# Reshaping a nanobody against a bacterial ASCH domain protein

Target, a bacterial ASCH domain-containing protein: MQNYPEKTCSIDRLVTHTKLVEAALAGKKTQQRRNGVYGYPNEEFELEGVTFVITDLKQERLGDMTDVEAQAEGYPTLAMYKDLILRMHAGMKWDDDGVAWVHSFAIK

Starting binder, a 115-residue nanobody (VHH): EVQLVESGGGLVQAGESLRLSCAASGSISRFRKVGWYRQPPGKQREGVAAIERDGSIEYAESVKGRFAISKANAKNTVYLQMNSLRPEDTAVYYCKVGRSFFAYWGQGTQVTVSS

Modelled complex:
């Protein structure tokens, strides 16, 4: 079993925004990036009564994201992903050197 | 919004020391990572030193043993003590405070080391 750091938040907080929950239920959103670990592989969580399972957990450099990674987050393009997240962090710039924990998941 | 202002740069001779300061307009204790970057003339910006939220410190190999990063949360200030300076340390030095996906950057302060 690979050693992961301690969680920084509950798995129940992994996907909380209503439209992202809708995207996950529709099968469009398959990943959620967070600054720390919220859940380990094989852990389960529920969205609107539907059970999901974490299928993979890894770190990825933010500067390596493309439209493919943005689509897995539930956004059509990387530009849209950055723009919507930037609105929550006024005055900050996207940090290509940042590293995120990528939680991959699927409906159980 | 947090604004960052660097100071302490200047022109020095090789072997001398400088201390850079980065004053923040707001609390820095809540940021996951605080640090210093530099951009040498005609080169890409590179990391120099950083403090993670858990207190761990990282240095670029080229500055290890010569530079020391510190912070004073009560003063919302990050410092970079630069000892035994070399001409290759010549760069614009930038303060950065970051939180996961996003960062604030300062405007930069010029450090020039002559031989």
């Amino acid at each position: 079993m690979q050693n992961y750091p301690e969680k920084t938040c509950s798995i129940d907080r992994l996907v909380t925004h209503t439209k992202l929950v809708e995207a996950a239920l529709a099968g469009k959103k398959t990943q959620q990036r967070r600054n720390g670990v919220y859940g380990y592989p094989n852990e389960e969580f529920e969205l609107e009564g539907v059970t999901f399972v974490i299928t993979d957990l890894k770190q990825e450099r933010l500067g390596d994201m493309t439209d493919v990674e943005a689509q897995a987050e539930g956004y059509p393009t990387l530009a849209m992903y950055k723009d919507l997240i930037l609105r929550m962090h006024a005055g900050m710039k996207w940090d290509d050197d940042g590293v995120a924990w990528v939680h991959s998941f699927a409906i159980k | 919004e947090v604004q960052l202002v660097e100071s302490g740069g200047g022109l020095v001779q090789a072997g001398e020391s400088l201390r850079l300061s980065c004053a923040a307009s707001g609390s820095i204790s809540r940021f996951r990572k605080v640090g210093w970057y530099r951009q040498p003339p005609g080169k890409q910006r590179e990391g120099v030193a950083a403090i993670e939220r858990d207190g761990s410190i990282e240095y670029a190999e080229s500055v290890k043993g010569r530079f020391a990063i510190s912070k004073a949360n009560a003063k919302n200030t990050v410092y970079l003590q630069m000892n035994s300076l070399r001409p290759e340390d010549t760069a614009v030095y930038y303060c950065k405070v970051g939180r996961s996906f996003f960062a604030y950057w300062g405007q930069g302060t010029q450090v020039t080391v002559s031989s």

The target site comprised a loop-rich stretch from His89 to Gly98, strand residues Arg33, Arg34, Val99 and Ala100, loop residue Asn35, and helical residues Leu62, Tyr81, Ile85 and Leu86. Numbering runs sequentially along each chain, without an antibody scheme.

All structures and outcomes here were computed, and none was tested experimentally. Each variant was made by swapping residues in the baseline, the best binder so far, and was then compared with it.

## 1. Phe101→Tyr

The starting binder had no reliable pose, so Phe101, in its CDR3 loop, had no known partners. Changing it to tyrosine ranked lower. The added hydroxyl left the pose unsettled, with no contacts to explain the drop.

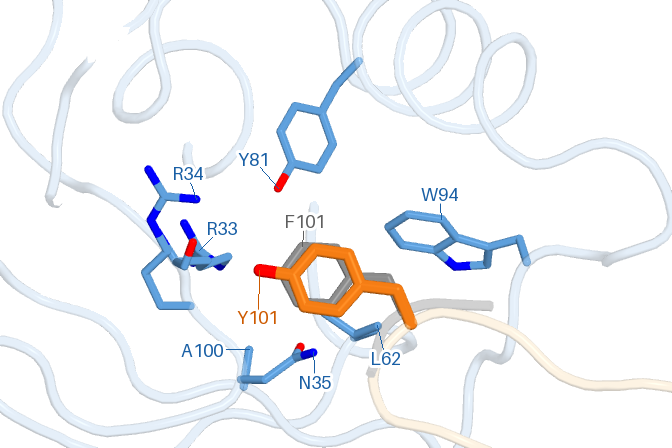
Phe101→Tyr near target Arg33, Leu62, Tyr81 and Trp94, with the old side chain gray, the new one orange and target residues blue. In every panel, a dashed line is a polar contact in that particular model; the description keeps to bonds found in a majority of the models.

## 2. Arg99→Gly, Phe101→Met, Tyr104→His

Three CDR3 residues, none with established contacts, changed together. The variant underperformed in silico. Its placement remained uncertain, and no single swap could be blamed.

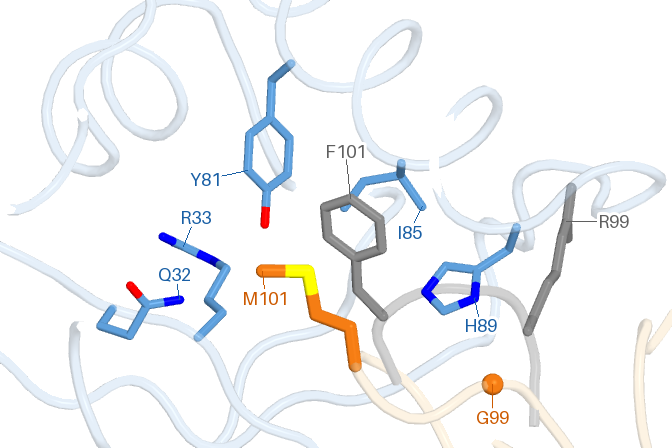
Phe101→Met and Arg99→Gly near target Arg33, Tyr81, Ile85 and His89, with the old binder laid onto the new pose.

## 3. Arg99→Leu

CDR3's Arg99, still without a defined partner, became leucine. The ranking held about level. Removing the charge produced no dependable pose, and the swap was not kept.

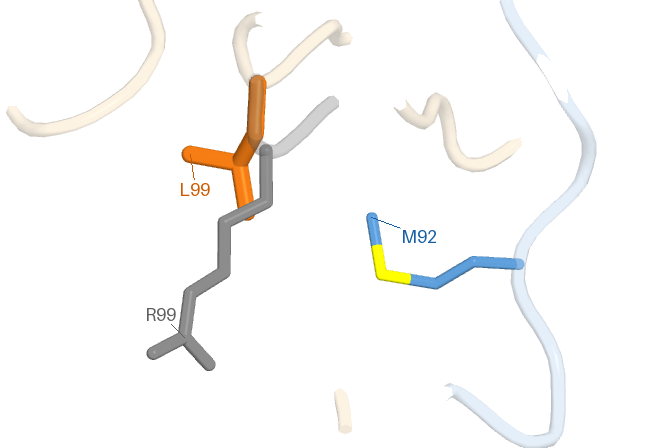
Arg99→Leu beside target Met92.

## 4. Ser56→Thr

In CDR2, Ser56 had no assignable contacts and gained a methyl group as threonine. This made no real difference in silico. The pose stayed unresolved, and the starting binder remained the baseline.

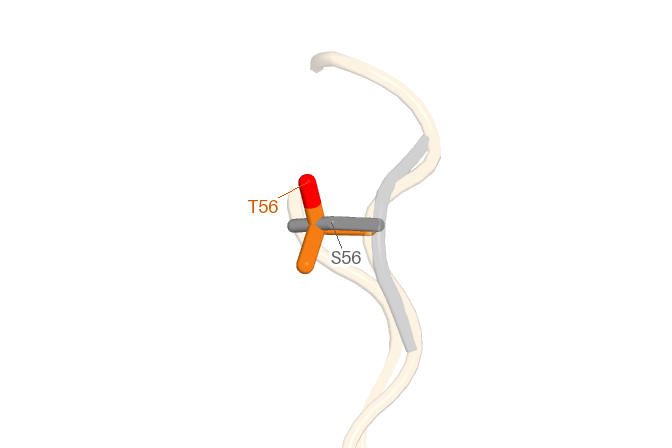
Ser56→Thr, with the old binder laid onto the new pose and no target residue close enough to draw.

## 5. Glu52→Asp, Ser100→Thr, Phe102→Val

One CDR2 residue and two in CDR3 changed, all without known partners. The variant outperformed the start in silico and became the baseline.

A credible pose now appeared. Thr100 rested against target Asn35 and Ala100, and Val102 against target His89, Met92 and Lys93, while Asp52 made no lasting contact. The compact, β-branched side chains may have helped CDR3 lie against the target, though no swap was tested alone.

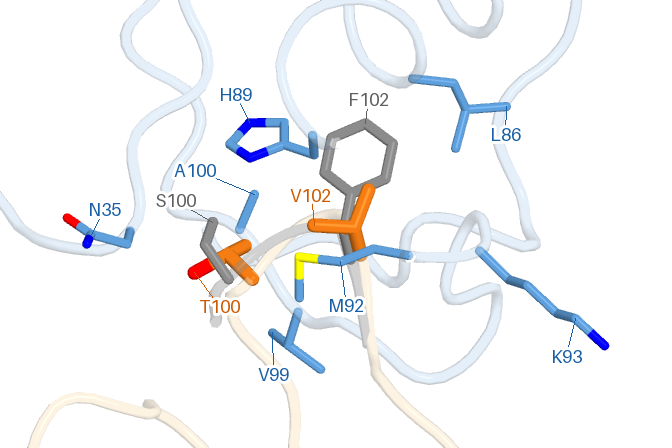
Phe102→Val and Ser100→Thr among target Asn35, His89, Met92, Lys93 and Ala100.

## 6. Tyr104→Arg

CDR3's Tyr104 lay against target Gly91 and Met92. With arginine there, the variant ranked about the same, and tyrosine stayed.

Arg104 hydrogen-bonded to the target's Gly91 backbone. Binder Phe31 and Arg32 gained contacts with target Met92 and Asn35, respectively, and Thr100 traded packing on Asn35 for a hydrogen bond. However, binder Tyr37 and Lys96 lost their bonds to target Asp97, so gains and losses may have cancelled.

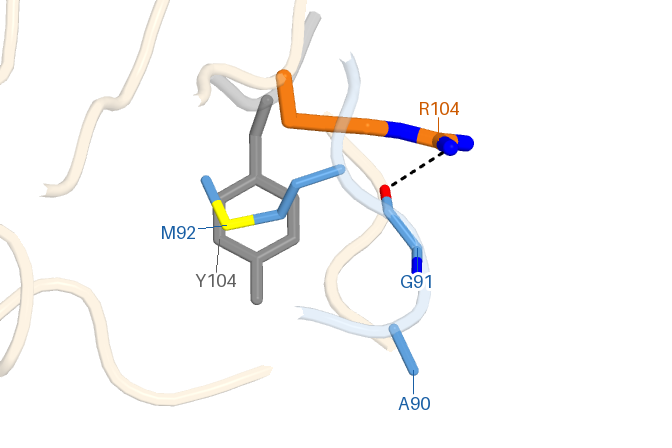
Tyr104→Arg beside target Ala90, Gly91 and Met92.

## 7. Arg99→Leu

Binder Arg99, now resting on target Met92, was again changed to leucine. This time the variant ranked far higher and was adopted.

Leu99 touched the same methionine, so no new contact explained the gain. Leucine plausibly suited that nonpolar neighbor without bringing a charge along. The swap's neutral result in variant 3 suggested that it helped only once the loop was seated.

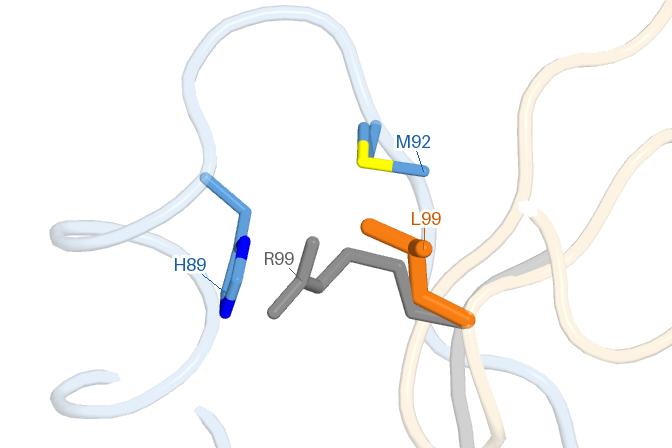
Arg99→Leu near target His89 and Met92.

## 8. Phe31→Lys, Phe101→Leu, Tyr104→Leu

Phe31 in CDR1 only grazed target Met92, and binder Tyr104 covered target Gly91 and Met92. Binder Phe101 nestled among target Arg33, Leu62, Ile85 and Trp94, with a backbone hydrogen bond to Asp95. Replacing all three underperformed by a wide margin in silico.

The binder no longer had a trustworthy pose. Losing the well-enclosed Phe101 ring was a plausible cause, but the swaps could not be separated.

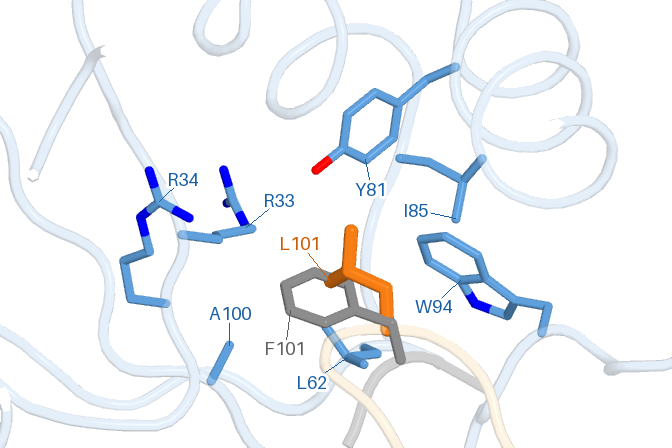
Phe101→Leu among target Arg33, Leu62, Ile85 and Trp94.

## 9. Lys96→Asn, Val102→Met, Tyr104→Leu

In CDR3, Lys96 formed salt bridges with target Asp95 and Asp97, Val102 touched target His89, Met92 and Lys93, and Tyr104 lay on target Gly91 and Met92. The triple swap ranked far lower.

The pose again became uncertain. Neutral asparagine could not replace the salt bridges, though the longer methionine or the missing tyrosine ring may also have mattered.

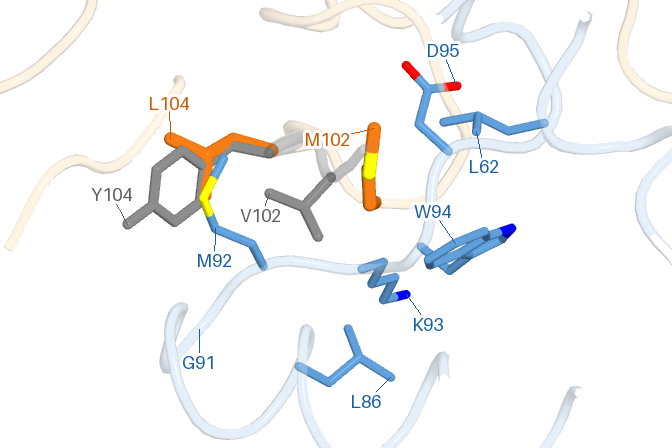
Val102→Met and Tyr104→Leu near target Gly91, Met92 and Lys93, with the variant laid onto the earlier design's pose.

## 10. Leu99→Phe

Binder Leu99 leaned on target Met92. Enlarging it to phenylalanine underperformed the baseline in silico.

The ring still met Met92, while binder Tyr37 lost its hydrogen bond to target Asp97. Hydrophobicity alone was apparently insufficient, and the rigid ring may have fitted less well than leucine.

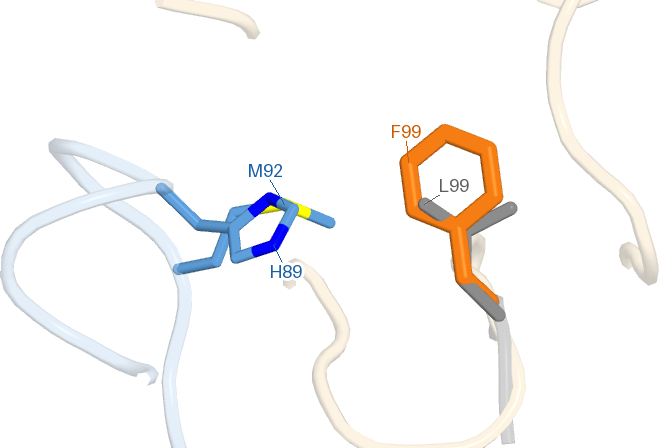
Leu99→Phe near target His89 and Met92.

## 11. Gly98→Ser

Gly98 in CDR3 had no persistent contact with the target. Serine there ranked higher, giving a new baseline.

Ser98 hydrogen-bonded to target Asp95, already a partner of binder Lys96. A small hydroxyl suits a carboxylate, and this added bond was the likely benefit, perhaps aided by a less flexible loop.

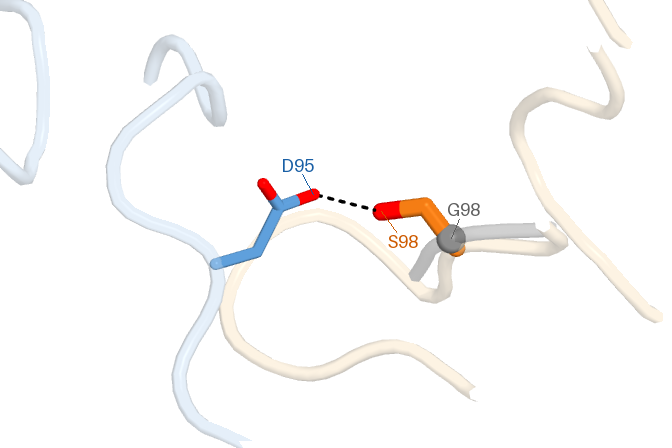
Gly98→Ser beside target Asp95.

## 12. Lys96→Arg

Binder Lys96 bridged target Asp95 and Asp97. Arginine, which carries the same charge, underperformed heavily in silico.

Arg96 paired only with Asp95. Its broad, flat guanidinium group probably could not occupy the spot from which lysine's compact amine reached both aspartates.

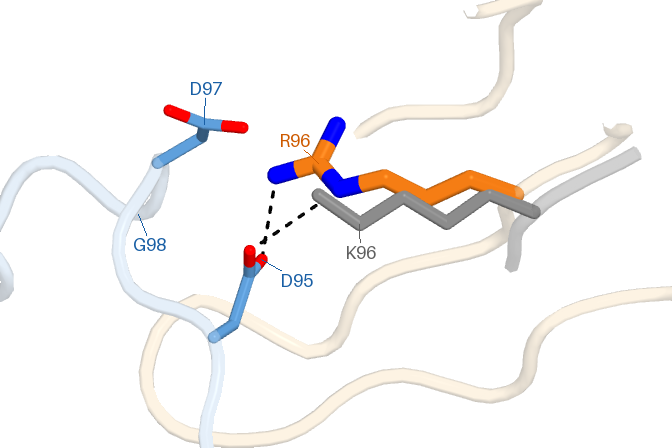
Lys96→Arg near target Asp95, Asp97 and Gly98.

## 13. Thr100→Arg

In the baseline, binder Thr100 sat against target Asn35 and Gly98. The arginine variant ranked far lower.

Arg100 came close to target Arg34, where like charges probably repelled. The Lys96 bridge to target Asp97 and the Ser98 bond to target Asp95 both disappeared. New contacts, including a salt bridge from binder Arg45 to Asp97, did not compensate.

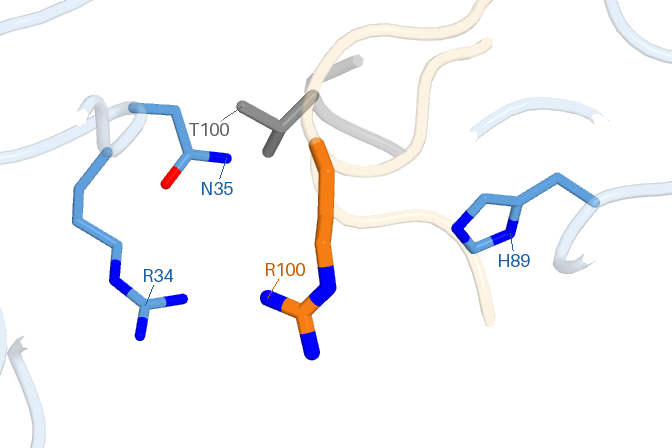
Thr100→Arg near target Arg34, Asn35 and His89, with the old binder laid onto the new pose.

## 14. Tyr104→Asn

Besides covering target Gly91 and Met92, binder Tyr104 now hydrogen-bonded to the target's Ala90 backbone. Shortening it to asparagine ranked lower.

Asn104 bonded to the Gly91 backbone instead and still touched Met92. Binder Arg45 replaced Lys96 at target Asp97, and Ser98 lost its bond to target Asp95. Since arginine had been tolerated in variant 6, this position may need a large side chain with a polar tip more than a ring as such.

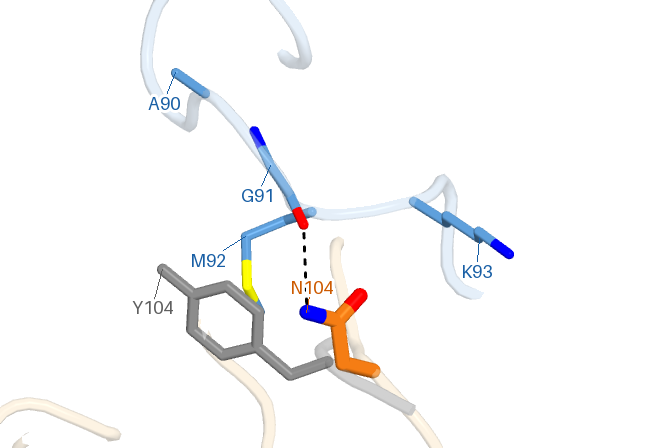
Tyr104→Asn near target Ala90, Gly91, Met92 and Lys93.

## 15. Val102→Gln

Binder Val102 was tucked against target His89, Met92 and Lys93. With glutamine, the variant fell far below the baseline in ranking.

No reliable pose remained. Designs with phenylalanine or methionine here had also lacked one, albeit alongside other differences, suggesting a space best suited to a short, nonpolar side chain.

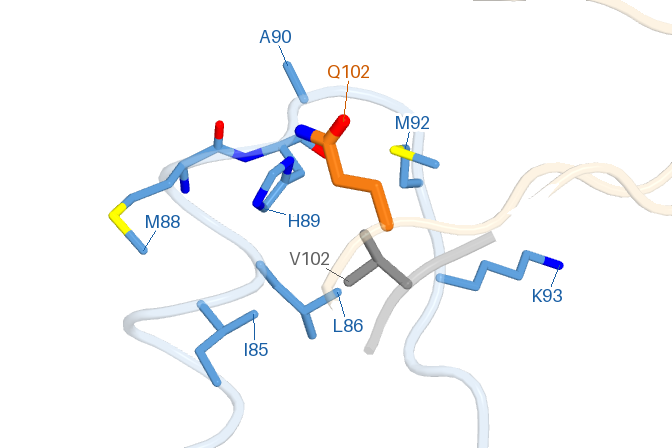
Val102→Gln near target Leu86, His89, Met92 and Lys93, with the variant laid onto the earlier design's pose.

## 16. Phe101→Arg

Binder Phe101 filled a pocket formed by target Arg33, Arg34, Leu62, Ile85, Trp94 and Ala100, and bonded backbone to backbone with Asp95. Arginine underperformed it greatly in silico.

Arg101 kept that bond and the contacts with Leu62, Ile85 and Trp94, and added a hydrogen bond to target Tyr81. It lost the other three pocket contacts, and binder Ser98 let go of Asp95. A positive charge was probably a poor match for a largely hydrophobic pocket bordered by arginines.

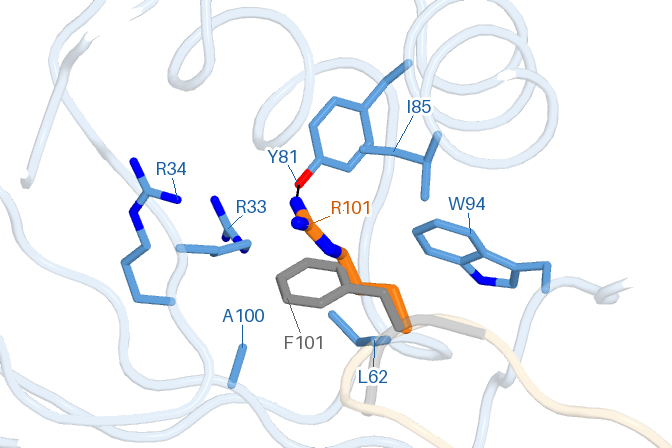
Phe101→Arg among target Arg33, Arg34, Leu62, Tyr81, Ile85 and Trp94.

## 17. Phe101→Ser

The same pocket-filling Phe101 was cut down to serine. This variant ranked far lower.

Ser101 retained the backbone bond to target Asp95 but reached only Leu62 and Trp94 in the pocket, and binder Ser98 again lost its hydrogen bond. The backbone pairing apparently could not make up for an underfilled pocket.

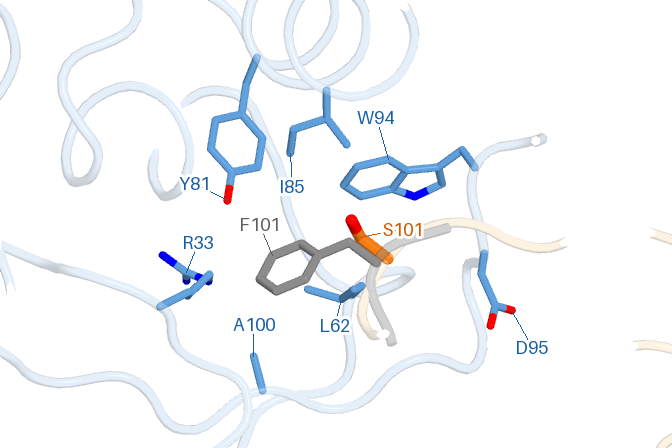
Phe101→Ser among target Leu62, Ile85, Trp94 and Asp95.

## The final design

Variant 11 was the best overall, ranking far higher than the start and having a confidently predicted interface. It carried Glu52→Asp, Gly98→Ser, Arg99→Leu, Ser100→Thr and Phe102→Val.

Final sequence: EVQLVESGGGLVQAGESLRLSCAASGSISRFRKVGWYRQPPGKQREGVAAIDRDGSIEYAESVKGRFAISKANAKNTVYLQMNSLRPEDTAVYYCKVSLTFVAYWGQGTQVTVSS

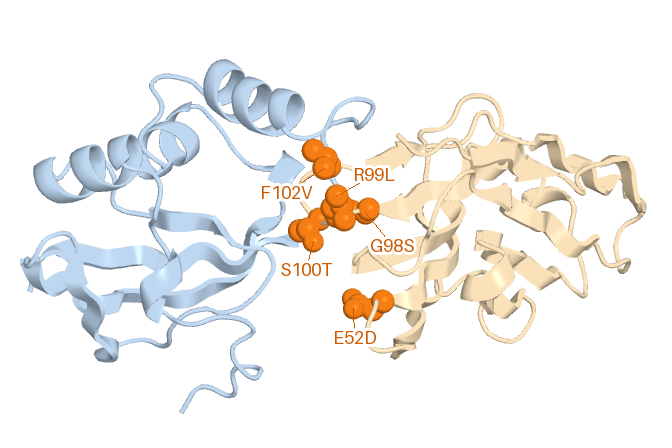
The whole final complex, with the target pale blue, the binder pale orange and side chains that differ from the start as orange spheres.

## What this target wants from a binder

The predictions favor an interface carried by CDR3, with binder residues 101 and 103 pairing backbone to backbone with target Asp95 and Lys93. Framework residues Glu1 and Tyr37 add peripheral contacts with target Gly91 and Asp97.

At its center, they favor phenylalanine at binder position 101, filling the pocket around target Leu62, Ile85 and Trp94, flanked by compact threonine at 100 and valine at 102. Leucine at 99 suits target Met92, and position 104 takes a large, polar-tipped residue such as tyrosine that can reach the target's backbone. The target's acidic pair is best served by lysine at 96, bridging Asp95 and Asp97, and serine at 98, bonding to Asp95.

The predictions disfavor arginine at 96, 100 or 101, a small polar residue at 101 or 104, a longer side chain at 102, and arginine or phenylalanine in place of leucine at 99.